Researcher: The site on large ribosomal subunit protein bL21 combines greasy strand side chains with polar groups and exposed backbone. How does a helical binder cover the grease while giving the polar atoms partners? Ours is an 81-residue minibinder.

Target: MYAIIKTGGKQYKVAEGDSVFVEKLDAAEGSEVTFDEVILVANGDDVKVGTPLVDGAKVTAKVEKQGKEKKVVTFKYKPKKHSHSKYGHRQPYTKVTVEKIEA

Starting binder: YGEILEQFIEIYMVLLESDDEREVERVFRKLRRAYARAIAESTGGEISEREARRLLDEARREGIRRHRRRRRLRRRRRRHQ

The two are predicted to dock like this:
Amino acid sequence: MYAIIKTGGKQYKVAEGDSVFVEKLDAAEGSEVTFDEVILVANGDDVKVGTPLVDGAKVTAKVEKQGKEKKVVTFKYKPKKHSHSKYGHRQPYTKVTVEKIEA
Amino acid sequence: YGEILEQFIEIYMVLLESDDEREVERVFRKLRRAYARAIAESTGGEISEREARRLLDEARREGIRRHRRRRRLRRRRRRHQ
């Protein structure tokens, strides 16, 4: 059984017991968070599809860590812009452990 | 209905991270059926379910292209580190 959640403008495939690094959440380490933006839940042959969200679905997770990623060097979309991306920018993240998928 | 097509692409790209190709195909078919109905209903039938399925097949191909591009960029980053 797994779900696809949307948080921080990004999508994550999650299953119970998974550790996932998501866009930073404003929550204390050790606290519980609920992701209400669930766009798909697959449980064997039962697939619930969000249009845009799966009604009544939520994912409960425990906040394990608030941290920052190592330096990110990425390809830019703006072809006319000269970008010098050598300077480190550490993206904030939240590590969570998925406790329960309710759908 | 463009929002439905974009969400479909987003979901499909997440599914393509899976090693289980049969599961991906099974979920794709269910996703396409549900979203084809949603598109047809949201347009009051101006776009039929048949036409919506064709749009979603095109969106699937776009999702594959985006996924492959993302994988190429990831490999280049690792080699430059």

Modeller: It starts with helices 1 and 2 against the site. All structures and binding outcomes here are computer predictions, not measurements. Each mutant is built on the incumbent, the best design so far, and compared with it.

Researcher: What about E41→R? Binder E41, in helix 2, has no lasting contact with the target.

Modeller: Predicted binding is essentially unchanged. Arginine finds no partner either, so the charge reversal seems too remote to matter. The starting design stays.

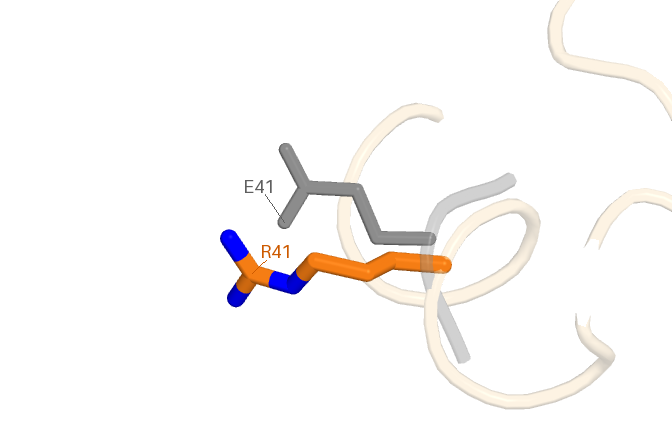
E41→R, with no target residue near enough to draw; close-ups show old side chains in gray, new ones in orange and target residues in blue. Throughout, dashed lines are the polar contacts of just the one model drawn; a bond that most other predictions lack is treated as absent in the text.

Researcher: And K30→A + L31→M in helix 2? K30 hydrogen-bonds to the target's D45 backbone and touches its V47, while L31 rests on its V49.

Modeller: This mutant outperforms in silico and becomes the incumbent. A30 keeps only V47, while M31 spans the target's L40 and V49. Binder V27 also gains L40. Flexible methionine may fill this hydrophobic patch better, but neither mutation can be credited separately.

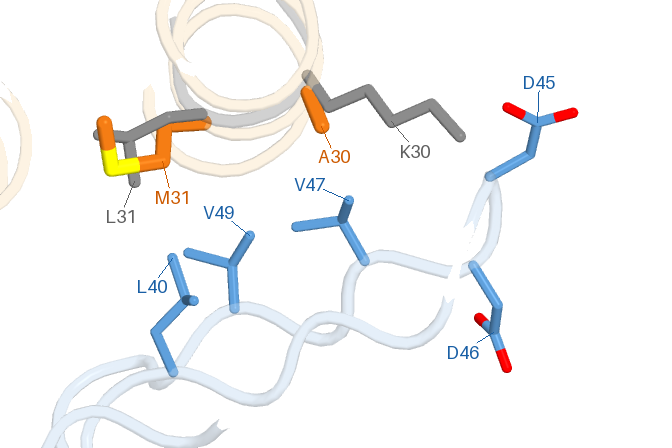
K30→A + L31→M, with target L40, D45, V47 and V49.

Researcher: What if that methionine, lying on target L40 and V49, becomes aromatic with M31→F?

Modeller: The modelled interaction gets much weaker, so methionine stays. F31 holds V49 but loses L40, and binder Q7 loses target I39 and its hydrogen bonds to the G50 and P52 backbone. The rigid ring probably fits poorly and disturbs the neighbouring helix.

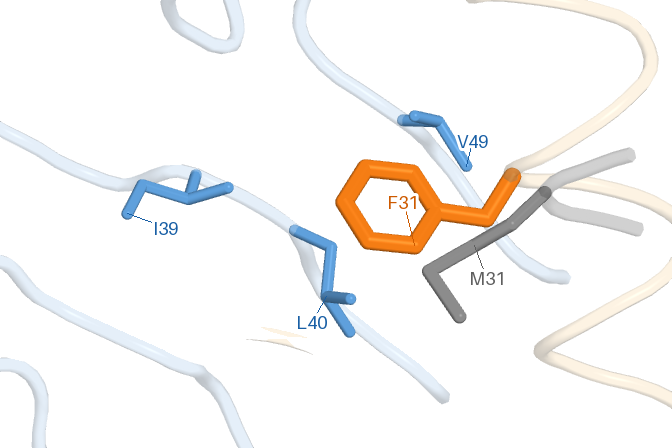
M31→F, with target I39, L40 and V49.

Researcher: How about E10→Y in helix 1? E10 forms a salt bridge with target K6 and touches target Q11.

Modeller: It comes out level in silico and is not kept. Tyrosine retains Q11 without the salt bridge, suggesting that this charge pair is dispensable.

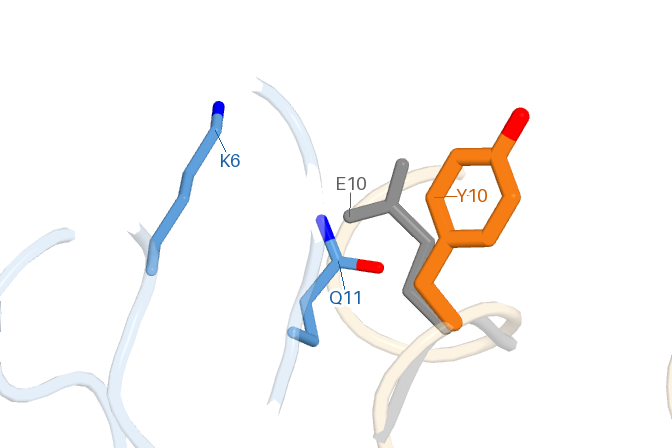
E10→Y, with target K6 and Q11.

Researcher: R77→K alters a helix 3 residue with no persistent target contact. What follows?

Modeller: Predicted binding holds steady, and R77 stays. Lysine preserves the charge and likewise engages nothing consistently.

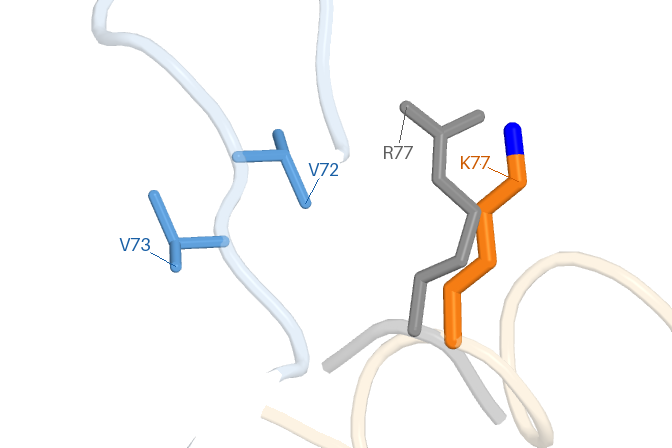
R77→K, with target V72 and V73.

Researcher: H67 in helix 3 also lacks a regular target partner. What does H67→F do?

Modeller: It is predicted to boost binding and joins the incumbent. Phenylalanine makes no lasting target contact either, so the contacts don't explain the gain. An effect on the binder's own fold is only a guess.

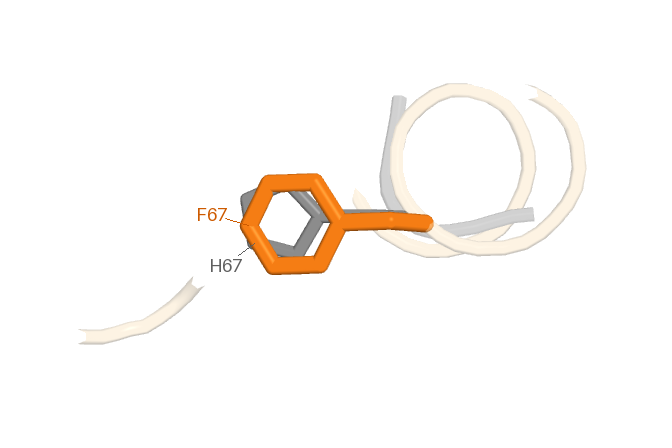
H67→F, with no target residue close enough to draw.

Researcher: What about I11→T in helix 1, where the isoleucine sits against target I39 and L40?

Modeller: The modelled interaction gets stronger, and this is the new incumbent. T11 touches target I4 and I39 and hydrogen-bonds to target Q11. Binder I4 and A38 gain target T51, though hydrogen bonds to the target's G50 backbone disappear. Threonine's methyl and hydroxyl plausibly suit a spot where hydrophobic and polar surfaces meet.

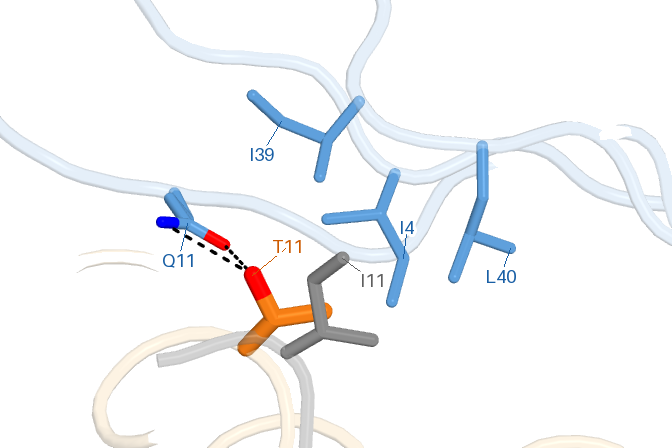
I11→T, with target I4, Q11, I39 and L40.

Researcher: Consider V14→F + R26→K. In helix 1, V14 touches target Q11 and K13; in helix 2, R26 makes a salt bridge with target D45.

Modeller: The pair underperforms badly in silico and is dropped. F14 keeps only Q11, while K26 trades the salt bridge for the target's G44 backbone and V47. Binder T11 loses target I4 and I39, and binder V27 loses L40. The ring may prop the helices away, but the lysine could also be responsible.

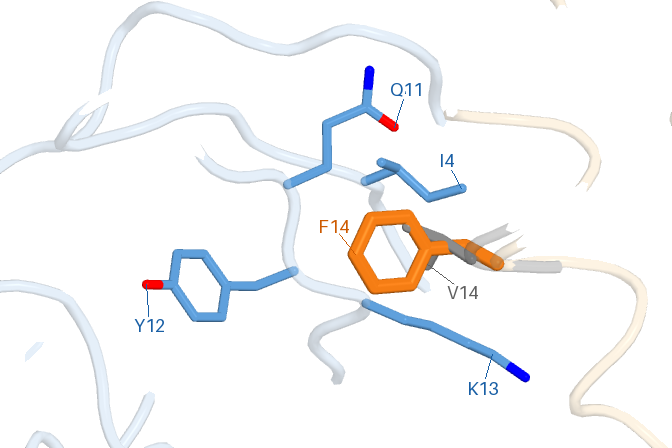
V14→F, with target I4, Q11, Y12 and K13.

Researcher: And T11→N + V27→Y? T11 meets target I4, I39 and Q11, and V27, in helix 2, lies on target L40 and V47.

Modeller: Predicted binding is far weaker, so both are discarded. The binder shifts position. N11 touches target I4, I39 and L40 but lacks the Q11 hydrogen bond. Y27 leaves its hydrophobic partners for target Y2, which binder E23 loses. Tyrosine may be too large there, although the two effects can't be separated.

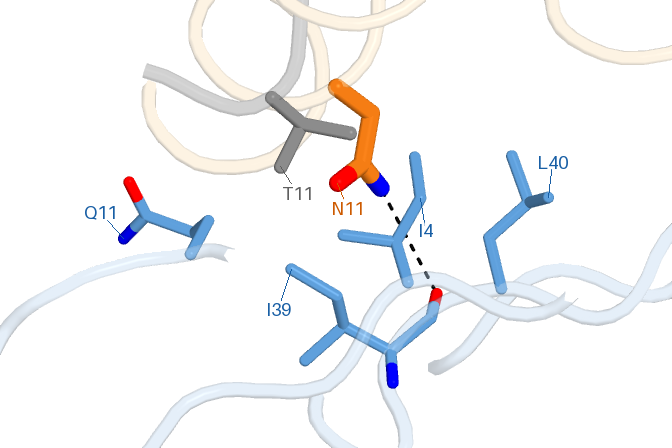
T11→N, with target I4, Q11, I39 and L40.

Researcher: What of D19→V, at a binder loop residue with no consistent target contact?

Modeller: The modelled interaction is about as strong as before, and D19 stays. V19 reaches target Y2 and binder S18 meets target K13, but these additions at the rim apparently contribute little.

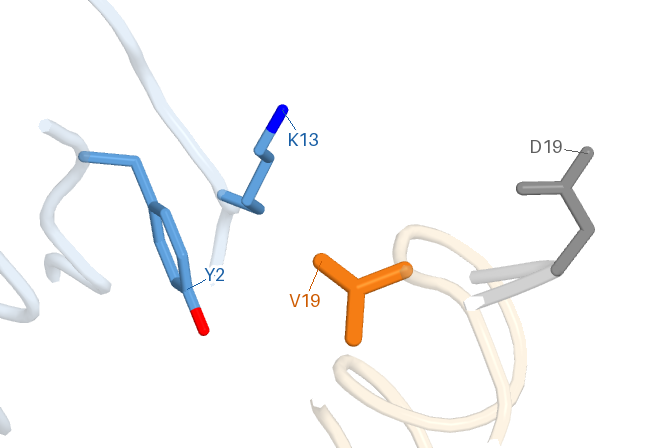
D19→V, with target Y2 and K13 and the old binder overlaid on the new pose.

Researcher: G63→A changes a helix 3 glycine that doesn't engage the target. Does it matter?

Modeller: Not appreciably in silico, so it isn't adopted. Alanine generally favors helices, but it adds no target contact here, and binder I4 loses target T51.

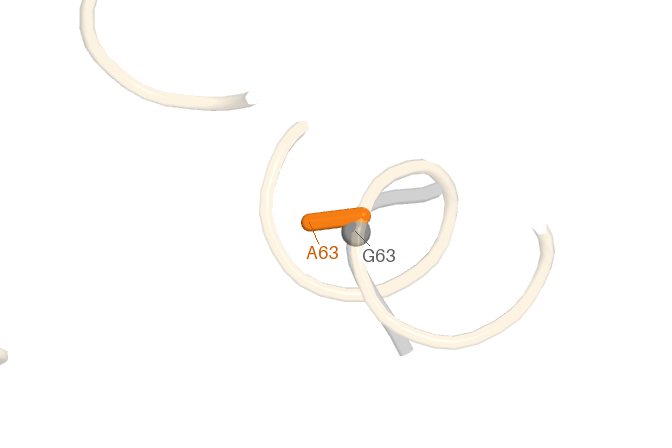
G63→A, with no target residue within drawing range.

Researcher: And R50→A, also in helix 3 and without a steady partner on the target?

Modeller: The mutant ties with the incumbent in silico, and R50 stays. Alanine is equally uninvolved, so this charge seems unnecessary for the interface.

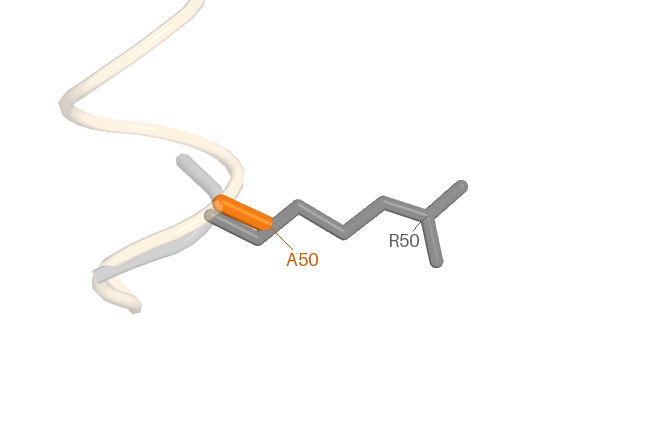
R50→A, with no target residue near enough to show.

Researcher: Y35→F removes a hydroxyl from helix 2. The tyrosine lies against target V49 and T51.

Modeller: That is predicted to diminish binding sharply, so tyrosine stays. F35 keeps only V49. Binder I4 loses target T51, and binder Q7 loses contact with target I39 and P52. The hydroxyl may help seat this end of the interface, though it has no hydrogen bond to the target in the incumbent.

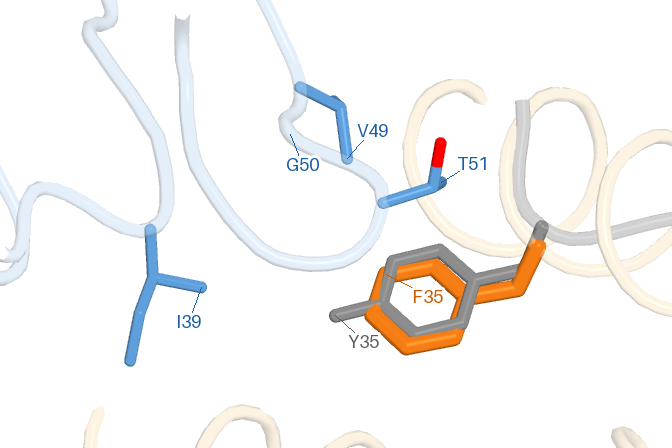
Y35→F, with target I39, V49, G50 and T51.

Researcher: What about L73→A, at a helix 3 leucine with no sustained target contact?

Modeller: Predicted binding is much the same, and the incumbent stands. Alanine makes no such contact either, so the bulk is probably irrelevant to this site.

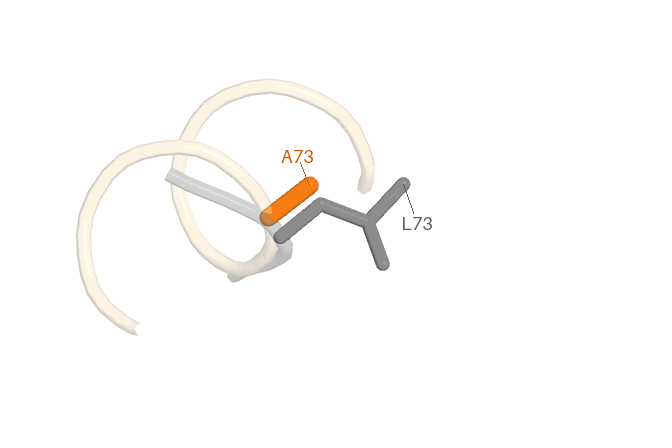
L73→A, with no target residue close enough to appear.

Researcher: Back in helix 2, A30 touches target V47. How does A30→S fare?

Modeller: It neither outperforms nor underperforms in silico, so alanine stays. Serine keeps V47, suggesting that a small polar group is tolerated.

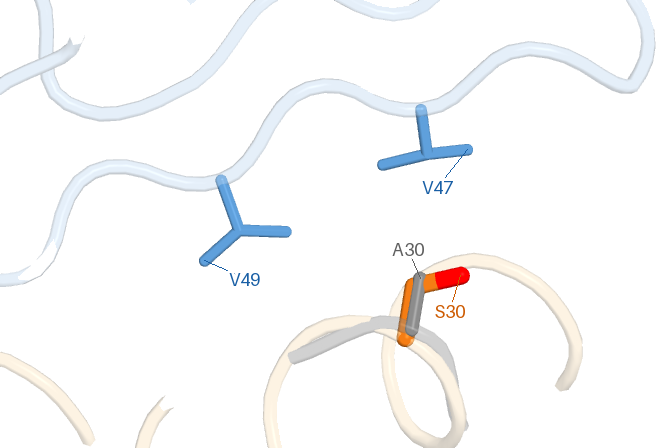
A30→S, with target V47 and V49.

Researcher: And A30→Y, a far larger residue at that same V47 contact?

Modeller: Again the modelled interaction holds level, and alanine remains. Y30 touches V47 and hydrogen-bonds to the target's D45 backbone, while binder R26 swaps its D45 salt bridge for the target's G44 backbone. Position 30 probably has room to spare at the edge of the patch.

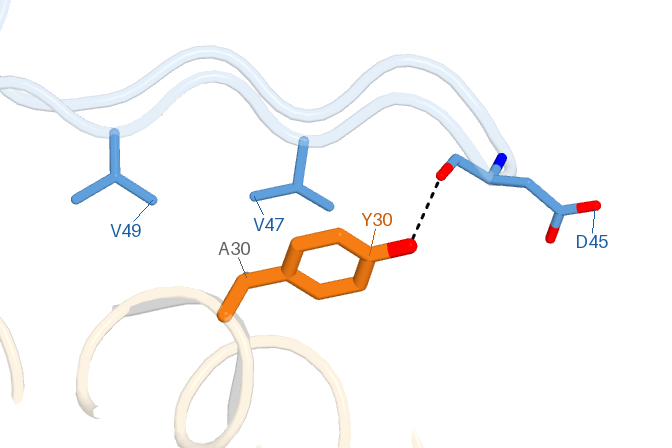
A30→Y, with target D45, V47 and V49.

Researcher: E23→D shortens a helix 2 residue that touches and hydrogen-bonds to target Y2. What happens?

Modeller: Predicted binding is comparable, and E23 is retained. Aspartate preserves both interactions, so either length of acid seems to serve.

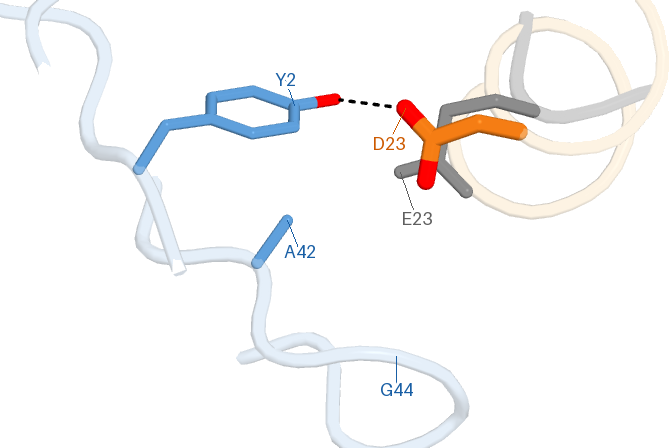
E23→D, with target Y2, A42 and G44.

Researcher: What about S18→E + D19→V in the binder's loop? S18 only grazes target K13, and D19 has no regular partner.

Modeller: There is no clear change in silico, and neither is kept. E18 lies against K13 without a salt bridge, while V19 just brushes target Y2 and K13. As with D19→V alone, loop contacts seem to add little.

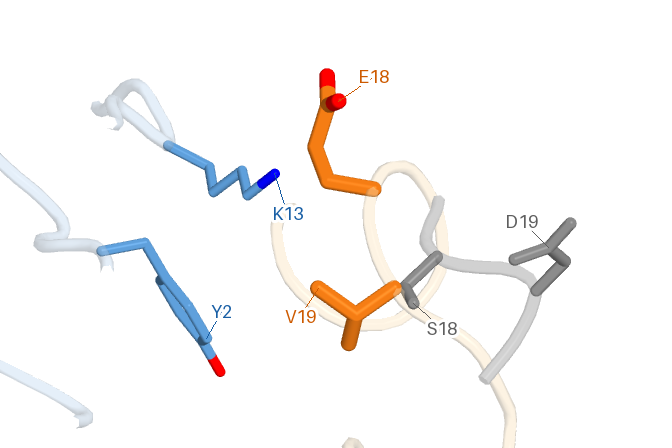
S18→E + D19→V, with target Y2 and K13.

Researcher: And V27→S, replacing the valine that covers target L40 and V47?

Modeller: The modelled interaction gets far weaker, and valine stays. S27 loses both partners and hydrogen-bonds to target Y2, while binder E23 loses its own bond to Y2. A new hydrogen bond apparently cannot replace that hydrophobic cover.

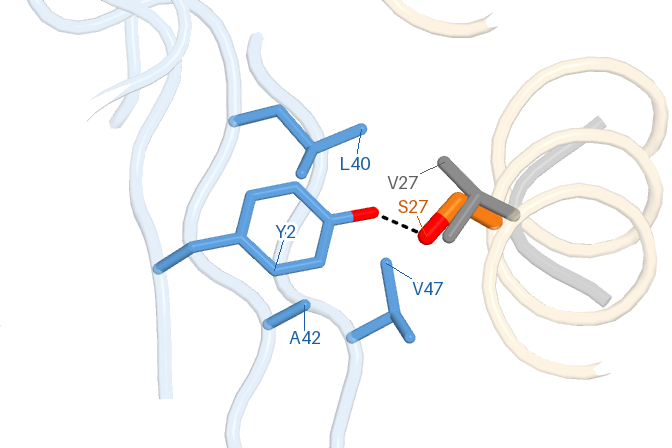
V27→S, with target Y2, L40, A42 and V47.

Researcher: Which design is best overall?

Modeller: The one carrying I11→T + K30→A + L31→M + H67→F. Its predicted binding is far stronger than the starting design's, and its interface is modelled with confidence.

Final binder: YGEILEQFIETYMVLLESDDEREVERVFRAMRRAYARAIAESTGGEISEREARRLLDEARREGIRRFRRRRRLRRRRRRHQ

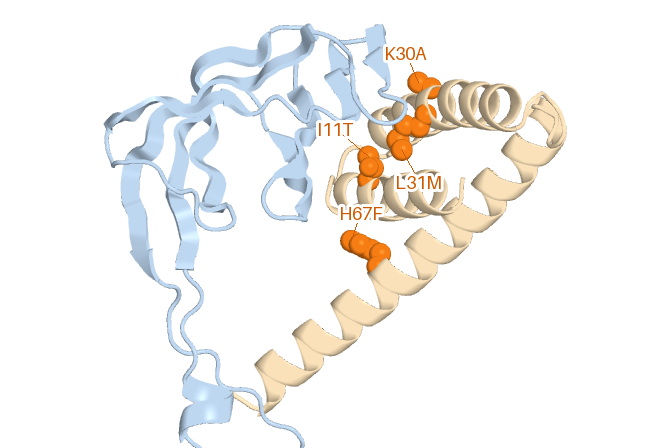
The whole final complex, with the target in pale blue, the binder in pale orange and side chains that differ from the start as orange spheres.

Researcher: So what does this target want from a binder?

Modeller: The predictions favor close-fitting hydrophobic cover of its L40, V47 and V49 by helix 2: a compact nonpolar valine at binder position 27, flexible methionine at 31, and tyrosine, hydroxyl included, at 35 against target V49 and T51.

On helix 1, they favor threonine at 11, meeting target I4 and I39 while hydrogen-bonding to Q11. Binder Q7 holds target I39 and P52, contacts that suffer in the much weaker M31→F and Y35→F predictions. Either acid at binder position 23 can pair with target Y2. Position 30 accepts alanine, serine or tyrosine, and the loop and helix 3 mutations matter little, apart from the unexplained benefit of F67.

The predictions argue against serine at 27 and phenylalanine at 31 or 35. They also disfavor V14→F + R26→K and T11→N + V27→Y, though only as pairs.